Tuning a nanobody against an outer membrane lipoprotein-sorting protein

The target is an outer membrane lipoprotein-sorting protein from Flavilitoribacter nigricans.

Target sequence: MVLGLTALQLNAQDDAAVEAAKKQEVWEETVSYAGRFQVSAPGYMVEKTDTLETKLGQQVNHTFFYQSPDKKSDNLFYMVSYVDYPEGTMHMDSVDLLGEFFEASAEEAAFSITGDLVYSNPRDWNGYPGQVWRVDYLKGQAIIKTRAFLVENRYYTIQTIMLRDNSLNPSTQKFFDSFYLLDGDASGN

Starting nanobody, numbered sequentially and serving as the first reference: QVKLEESGGGLVQAGGSLRLSCAASERVSDSMIFAWFRQAPGAEREFVAVIQWVRGRTYYADSVKGRFTISRDNAKVTVYLQMNNLKREDTAVYFCAVKVITLENPSPFAEYYWGQGTQVTVSS

Backbone model:
């Protein structure tokens, strides 16, 4: 079991300046050249880094997040994370080992918040191996939906958090569809 | 705001045992997750053990698995770390931490509230 999220600390305080834009909901673009991705969310995402303790040793987790200022929003949080694993450790050409990796990630996500893993299914993303899963927590009143995938040795997760009454909101799919990889590696823009 | 008070540290010979305690000032939430971390001089803080308060499920760092046991007392809102077969490498300041998730703050990235730490020293 990987409990790297237990070392992750984020300030959940929101930016009150976003409240006025909420009525017209203007989505903002976030670009990470080091992360080699671009994504859109209902506000600018901020980056935080933390150290993960994994079975493969210490890894650096990069989390980009946006916290909605209004609990009536479709989603309370929008998040993108990535972690680089050492070359050769991810077994990109072994379906069984990658499957075990993704299942362990989903189980850890549920464990770390005393949640329930509602579903977890293999799902490739743009030809990369991947998984989708849902965790319900706080006695089913809150939901995390996750899309995860592996690009060589870089593990990405894309997540939204919503209250149960908003479980079918359209913003989660809009957020997931807005994510794309940038060309080149972390050193070349 | 929950406060944590650790106790039980001290000096012990290798092969010996200690039990650390971490008392929380209140039971705050439907979901509390307590953890022990440790930090040796000149090292980064490292994970030791974690327990889900409500469900009692636990997880341990490989370096302590089989030797340390995390447990809880619901009535006292207290978490324990029983440390057996102690090694010199276990010498560190041990910190108790709690992550509190509520409907008012449902973020899984909520900050830990940290205790002040208690010194454990294992001599040869």
């Amino acid at each position: 079991m990987v409990l790297g999220l237990t070392a992750l600390q984020l300030n959940a305080q929101d930016d009150a300046a976003v409240e006025a834009a909420k009525k017209q909901e203007v989505w903002e673009e976030t670009v990470s050249y080091a992360g080699r991705f671009q994504v859109s969310a209902p506000g600018y995402m901020v980056e935080k880094t933390d150290t993960l303790e994994t079975k493969l040793g210490q890894q650096v987790n990069h989390t980009f997040f946006y916290q909605s200022p209004d609990k009536k929003s479709d989603n309370l949080f929008y998040m993108v994370s990535y972690v680089d694993y050492p070359e050769g450790t991810m077994h990109m050409d072994s379906v069984d080992l990658l499957g075990e990796f993704f299942e362990a990630s989903a189980e850890e996500a549920a464990f770390s918040i005393t949640g329930d893993l509602v579903y977890s299914n293999p799902r490739d993303w743009n030809g990369y191996p991947g998984q989708v899963w849902r965790v319900d927590y706080l006695k089913g009143q809150a939901i995390i939906k996750t899309r995860a995938f592996l690009v060589e040795n870089r593990y990405y997760t894309i997540q939204t958090i919503m209250l149960r009454d908003n479980s079918l909101n359209p913003s989660t799919q809009k957020f997931f569809d807005s994510f794309y990889l940038l060309d080149g590696d972390a050193s070349g823009n | 705001q929950v406060k944590l008070e650790e106790s039980g540290g001290g000096l012990v010979q290798a092969g010996g045992s200690l039990r650390l305690s971490c008392a929380a000032s209140e039971r705050v939430s439907d979901s509390m997750i307590f953890a022990w971390f440790r930090q040796a001089p000149g090292a980064e803080r490292e994970f030791v053990a974690v327990i889900q308060w409500v469900r009692g499920r636990t997880y341990y760092a490989d370096s302590v698995k089989g030797r340390f046991t995390i447990s809880r007392d619901n009535a006292k809102v207290t978490v324990y770390l029983q440390m057996n077969n102690l090694k010199r490498e276990d010498t560190a300041v041990y910190f108790c931490a709690v992550k509190v998730i509520t409907l008012e703050n449902p973020s899984p990235f909520a900050e830990y509230y940290w205790g002040q730490g208690t010194q454990v020293t294992v001599s040869s």

All structures and binding effects described here are computed, not measured.

Problem: What do E104P and F109N do to the binder's CDR3?

Solution: Predicted binding is much weaker. Phe109 lies against target Met79, whereas the small, polar Asn only grazes target Asp50 and Asn61. Pro104 meets target Phe77 but gives up a backbone hydrogen bond to target Lys71. The binder shifts, and more backbone bonds break, to target Lys71 and Tyr137.

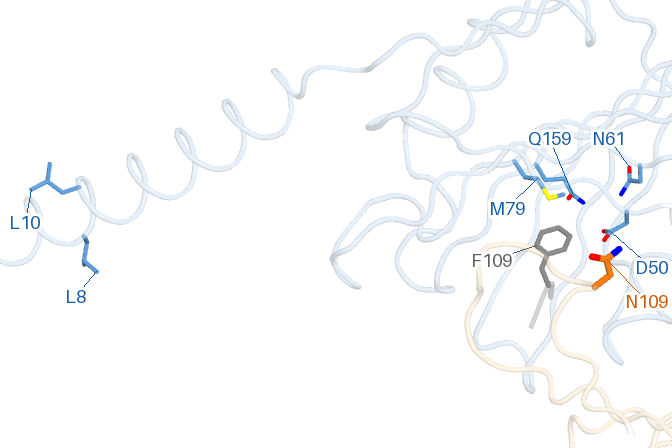
F109N near target Asp50, Asn61 and Met79, with the old side chain gray, the new one orange and target residues blue. These views use one predicted model apiece and draw its polar contacts as dashes; the text follows the consensus of the predictions, so the two can differ.

Problem: How does the binder fare with D30F, T58Q and E111Q, one in each CDR?

Solution: The predicted effect is negative. Phe30 settles against target Leu138 and Lys139, where Asp only brushed the lysine. Position 58 stays marginal and binder residue 111 stays out of contact, so the contacts do not explain the decline.

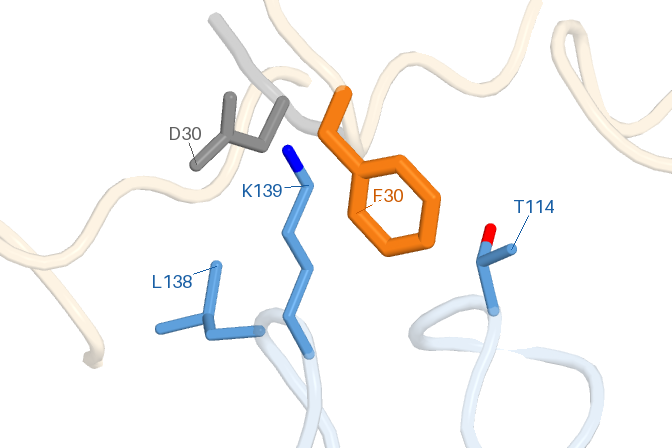
D30F beside target Thr114, Leu138 and Lys139.

Problem: What follows from I33V, R57Q and P108D?

Solution: The combination is predicted to weaken binding. In CDR1, the shorter Val33 no longer rests on target Ile113. In CDR3, Asp108 loses proline's contact with target Ile161, a nonpolar surface likely ill suited to a charge. Gln57 still meets target Phe111, but the binder moves, gaining some hydrophobic contacts while losing backbone bonds to target Lys71 and Tyr137.

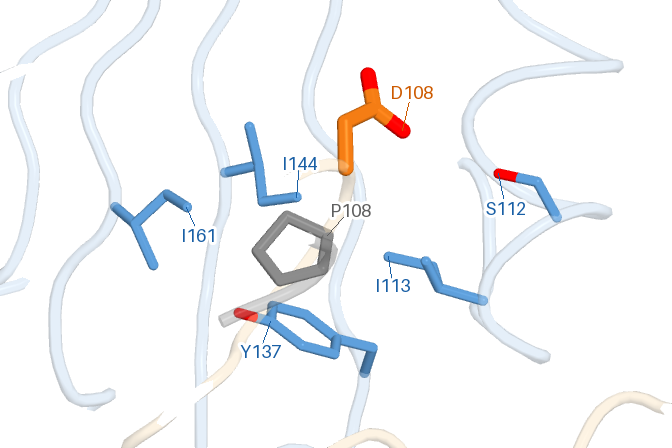
P108D with target Tyr137, Ile144 and Ile161.

Problem: How does the interface respond to V54E in CDR2 and S107F in CDR3?

Solution: Predicted binding is stronger, and this variant becomes the reference. Ser107 reaches only target Phe77, while the phenylalanine ring spans target Phe65, Phe77 and Met79. Binder Pro106 now touches target Phe77 too. Glu54 merely skims target Thr114, so covering the hydrophobic strand surface is the likelier cause, though neither mutation is tried alone.

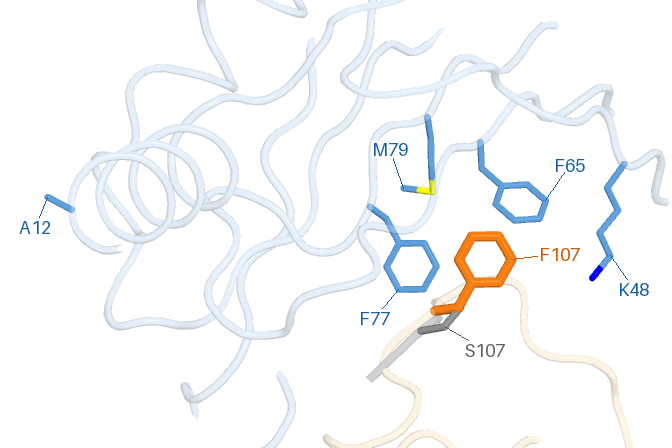
S107F among target Phe65, Phe77 and Met79.

Problem: What happens when I33T and I101T turn isoleucines in CDR1 and CDR3 into threonines?

Solution: The pair is computed to be highly unfavorable. Thr33 trades contact with target Ile113 for a hydrogen bond to the backbone of target Ser112, while binder Lys99 loses its own bond there. Thr101 still meets target Ile113, Tyr137 and Leu138, but offers them less nonpolar surface. This patch seems to prefer hydrocarbon to hydroxyl groups.

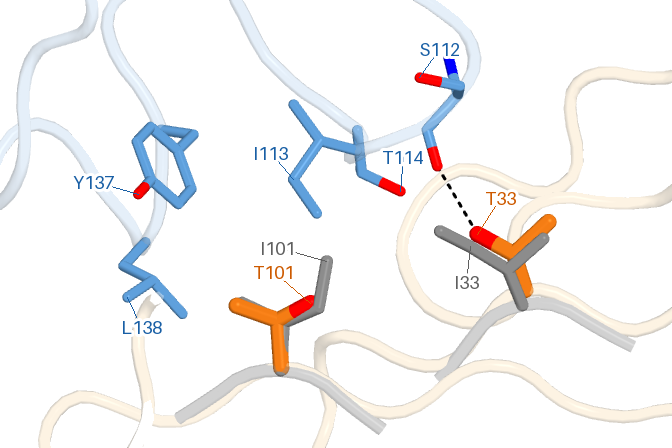
I33T and I101T around target Ser112, Ile113, Tyr137 and Leu138.

Problem: What is the result of E54S in CDR2 with P106L and E111K in CDR3?

Solution: The set is predicted to be damaging. Pro106 touches target Phe77 and Tyr137 and forms a backbone hydrogen bond with the tyrosine; here Leu keeps only the packing against Tyr137. Ser54 remains peripheral, and Lys111 loses glutamate's faint contact with target Lys48. Both also make the binder less negative, so the cause is uncertain.

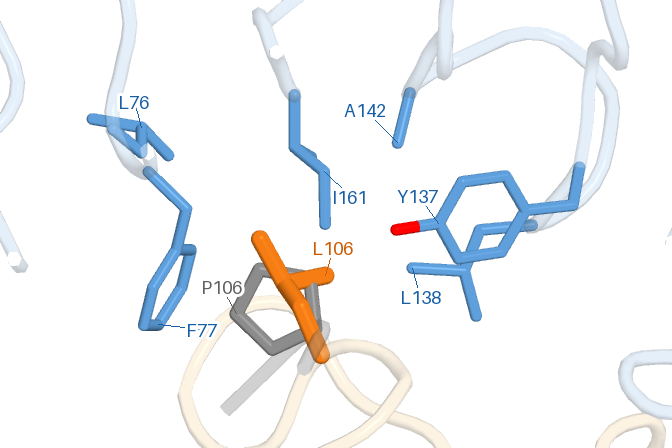
P106L near target Phe77 and Tyr137.

Problem: And if P106L is paired with its neighbor N105D?

Solution: The predicted effect is strongly negative. Leu106 retains the backbone bond to target Tyr137 and leans on target Ala142, leaving Phe77. Binder Lys99 loses its bond to target Ser112, while binder Asp30 gains a salt bridge to target Lys139. Residue 105 has no lasting contact in either form, so the size of the drop is hard to explain.

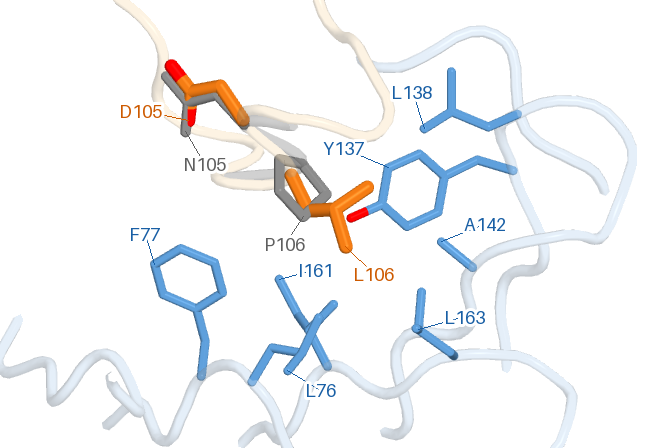
N105D and P106L near target Phe77, Tyr137 and Ala142.

Problem: What about P106L alongside L103A, also in CDR3?

Solution: Predicted binding is weaker. Leu103 rests against target Leu138 and Gln141, whereas alanine scarcely reaches the target. Leu106 keeps the backbone bond to target Tyr137 and lies against target Leu138, but apparently does not replace the lost packing.

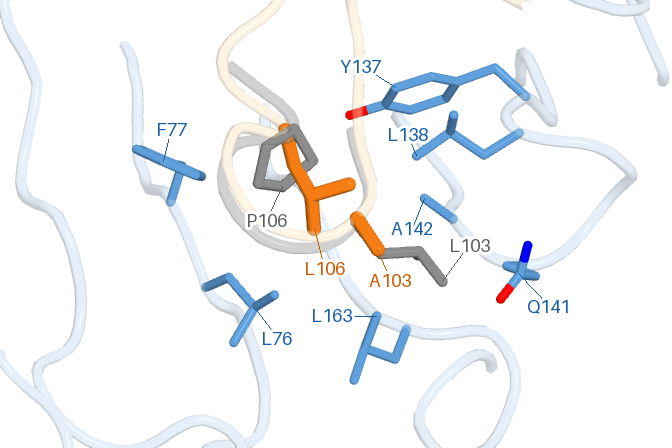
L103A and P106L beside target Tyr137, Leu138 and Gln141.

Problem: How does CDR3 take P106A, F107Y and F109V?

Solution: These mutations are predicted to weaken binding greatly. Ala106 keeps only its backbone bond to target Tyr137. Tyr107 touches target Leu76 and Phe77 but leaves Phe65 and Met79. Val109 disengages, giving up packing with target Thr63 and Met79 and a backbone bond to target Lys48. The binder repositions, plausibly because so much hydrophobic contact goes at once.

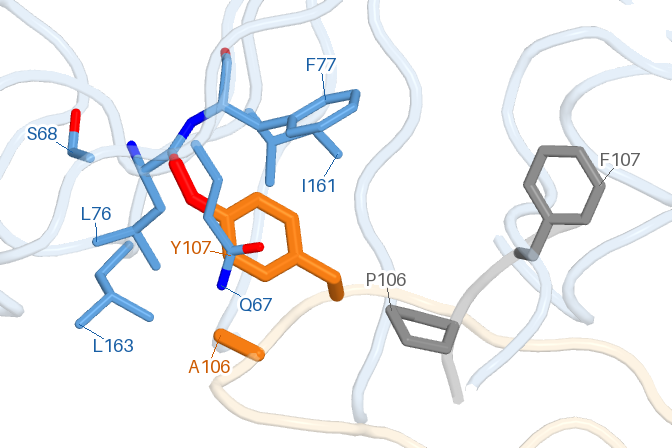
P106A and F107Y near target Leu76 and Phe77, with the reference overlaid on the variant's pose.

Problem: What do I101K and P106S, both in CDR3, bring?

Solution: They are computed to be very unfavorable. The variant's placement is too uncertain for its contacts to be read. In the reference, Ile101 sits among target Ile113, Tyr137 and Leu138, and Pro106 against target Phe77 and Tyr137. A charge and a hydroxyl probably suit these nonpolar surroundings poorly.

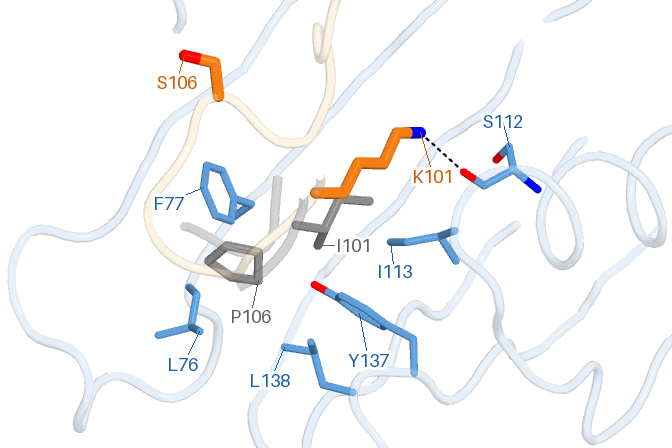
I101K and P106S with target Phe77, Ile113, Tyr137 and Leu138.

Problem: What comes of R57K in CDR2 with P106L and A110D in CDR3?

Solution: The trio is predicted to be advantageous and becomes the reference. Leu106 now lies against target Leu76 and Ile161 while keeping the backbone bond to Tyr137. Binder Phe107 leaves target Phe65 for Ile144 and Ile161, which binder Pro108 releases. Lys57 has less contact with target Phe111 than arginine does, and Asp110 sits near the like-charged target Asp50, so neither offers an obvious benefit. The repacked loop may explain the gain, but P106L also appears in the preceding setbacks, so its value seems to depend on its partners.

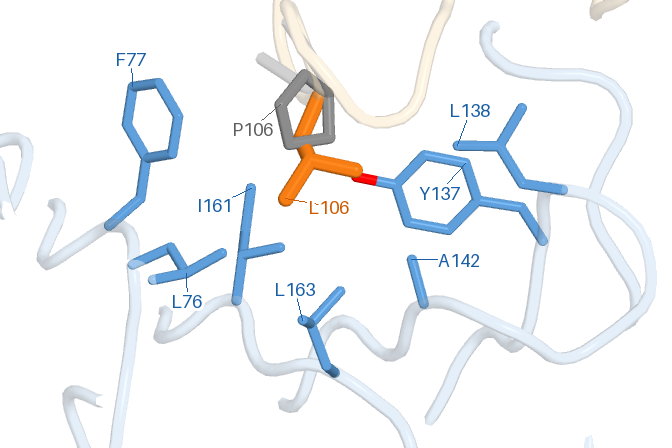
P106L among target Leu76, Tyr137 and Ile161.

Problem: Does it matter if CDR3 receives T102A and E104R?

Solution: Predicted binding is far weaker. Residue 102 only grazes target Leu138 either way, and Arg104 loses glutamate's light contact with target Lys71, which may repel it. The binder shifts, pulling Leu106 off target Leu76 and Ile161, and Phe107 off target Ile144. Residues with little contact may still help position the loop.

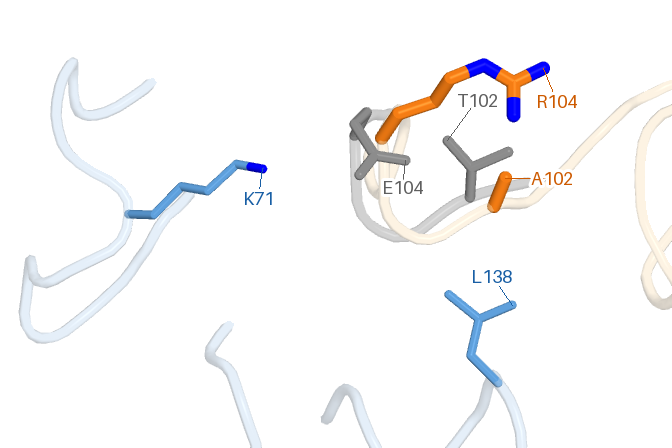
T102A and E104R near target Lys71 and Leu138.

Problem: How do S31G, R55K and L103A, spread across the CDRs, work together?

Solution: Their predicted effect is sharply negative. Lys55 reproduces arginine's contacts with target Thr114 and Gly115 and its salt bridge to target Asp116. Gly31 drops serine's faint contacts, and Ala103 again withdraws from target Leu138 and Gln141. Binder residues 106, 107 and 109 also lose packing, so the trimmed side chains are likelier causes than the lysine.

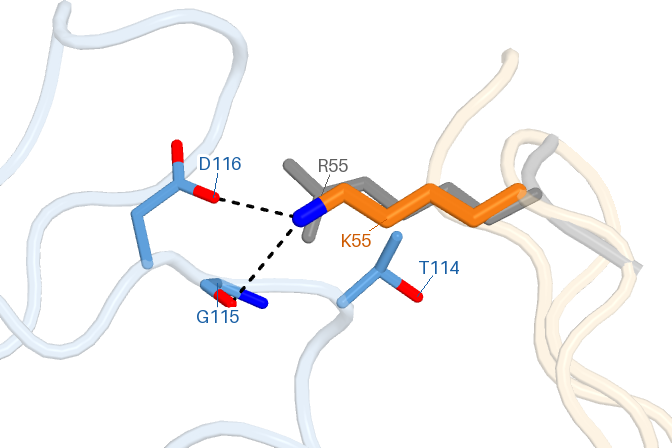
R55K facing target Thr114, Gly115 and Asp116.

Problem: What if L103F, L106F and F109A redistribute the aromatic rings of CDR3?

Solution: The change is predicted to be very damaging. Phe103 keeps leucine's partners, and Phe106 trades target Ile161 for Leu138, Ala142 and Leu163. Ala109, however, abandons target Lys48, Phe65, Phe77 and Met79, and binder Phe107 slips off target Ile144 and Ile161. Added rings elsewhere seem unable to replace the one at 109.

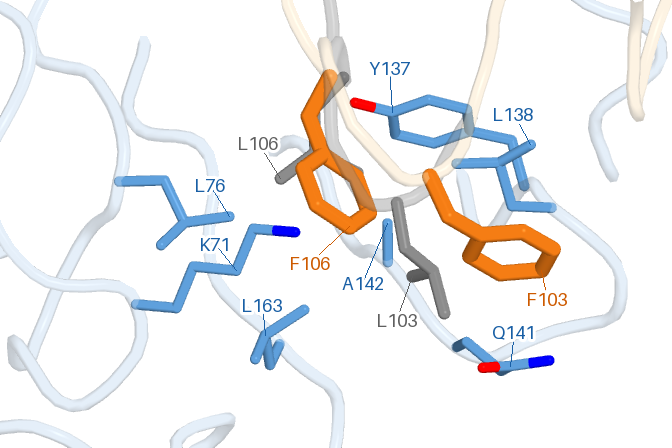
L103F and L106F around target Leu76, Leu138, Gln141 and Leu163.

Problem: How do Y59L in CDR2 and L106M in CDR3 compare with the reference?

Solution: This variant is computed to be unfavorable. Leu59 still meets target Phe111, though without an aromatic ring. Met106 keeps target Leu76 and the Tyr137 backbone bond but exchanges Ile161 for Leu138 and Leu163. Binder Phe107 moves from target Ile144 and Ile161 to Phe65. With contacts both gained and lost, no single cause stands out.

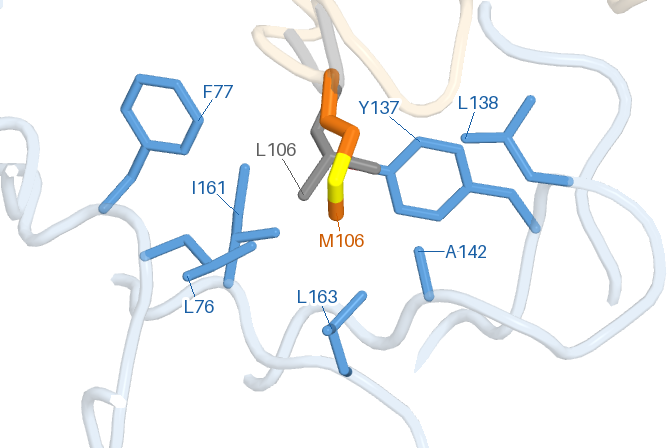
L106M among target Leu76, Leu138, Ile161 and Leu163.

Problem: What is the effect of L103Y, E104T and F109I in CDR3?

Solution: Predicted binding is much weaker. Tyr103 holds target Leu138 but not Gln141, and Thr104 brushes target Phe77 instead of Lys71. Ile109, although hydrophobic, keeps none of phenylalanine's contacts, suggesting that this site needs the reach and flat face of a ring.

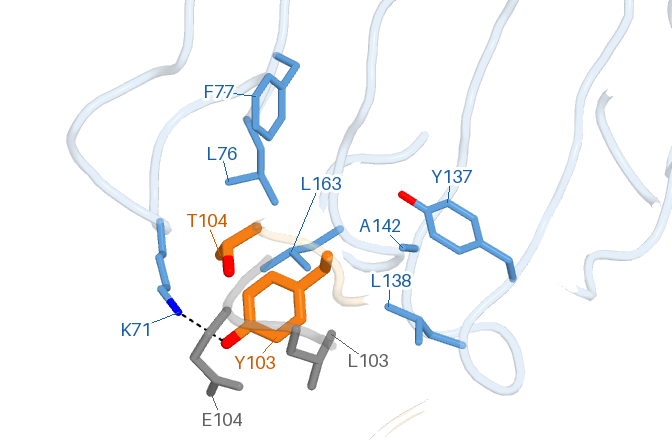
L103Y and E104T near target Lys71, Phe77 and Leu138.

Problem: What happens with I33Q in CDR1 and T102M in CDR3?

Solution: The pair is predicted to weaken binding. Gln33 hydrogen-bonds to target Thr114 and the backbones of target Phe111 and Ser112, but gives up packing with Ile113. Met102 stays marginal, and binder Leu106 loses its backbone bond to target Tyr137. As with Thr33, new hydrogen bonds appear not to repay the lost hydrophobic contact.

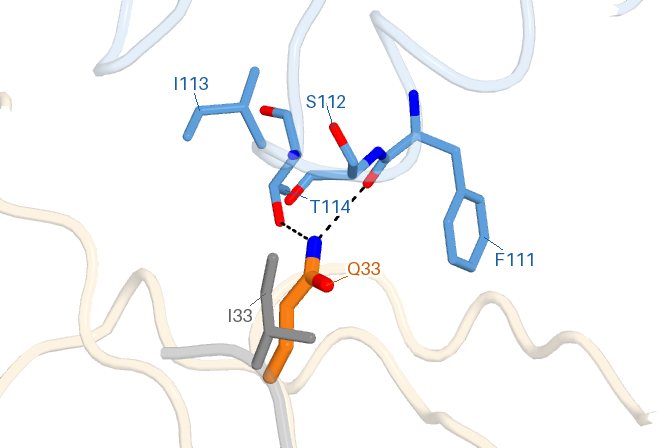
I33Q beside target Phe111, Ser112, Ile113 and Thr114.

The best design overall is the last reference, carrying V54E, R57K, P106L, S107F and A110D. Its predicted binding is much stronger than that of the starting nanobody, and its interface is modelled with confidence.

Final sequence: QVKLEESGGGLVQAGGSLRLSCAASERVSDSMIFAWFRQAPGAEREFVAVIQWERGKTYYADSVKGRFTISRDNAKVTVYLQMNNLKREDTAVYFCAVKVITLENLFPFDEYYWGQGTQVTVSS

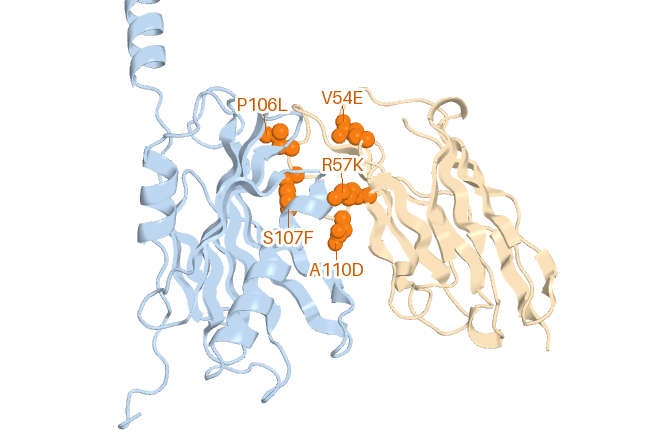
The final complex, with the target pale blue, the binder pale orange and side chains that differ from the start as orange spheres.

The predictions favor a hydrophobic CDR3 laid across the target's strands. Phenylalanines at binder positions 107 and 109 together cover target Phe65, Phe77, Met79, Ile144 and Ile161. Leucine at 106 can join them, in the right context, with its backbone bonded to target Tyr137. Aliphatic Ile33, Ile101 and Leu103 cover the patch around target Ile113, Tyr137 and Leu138. In CDR2, Val50, Gln52 and Tyr59 meet target Phe111, and a positive side chain at 55 pairs with target Asp116.

The predictions discourage smaller or polar residues at binder positions 33 and 101, and replacing Leu103, Glu104 or Phe109. Extra contacts or hydrogen bonds offer no assured gain when hydrophobic packing is lost elsewhere. Because every variant combines mutations, these preferences are inferred from recurring patterns rather than isolated effects.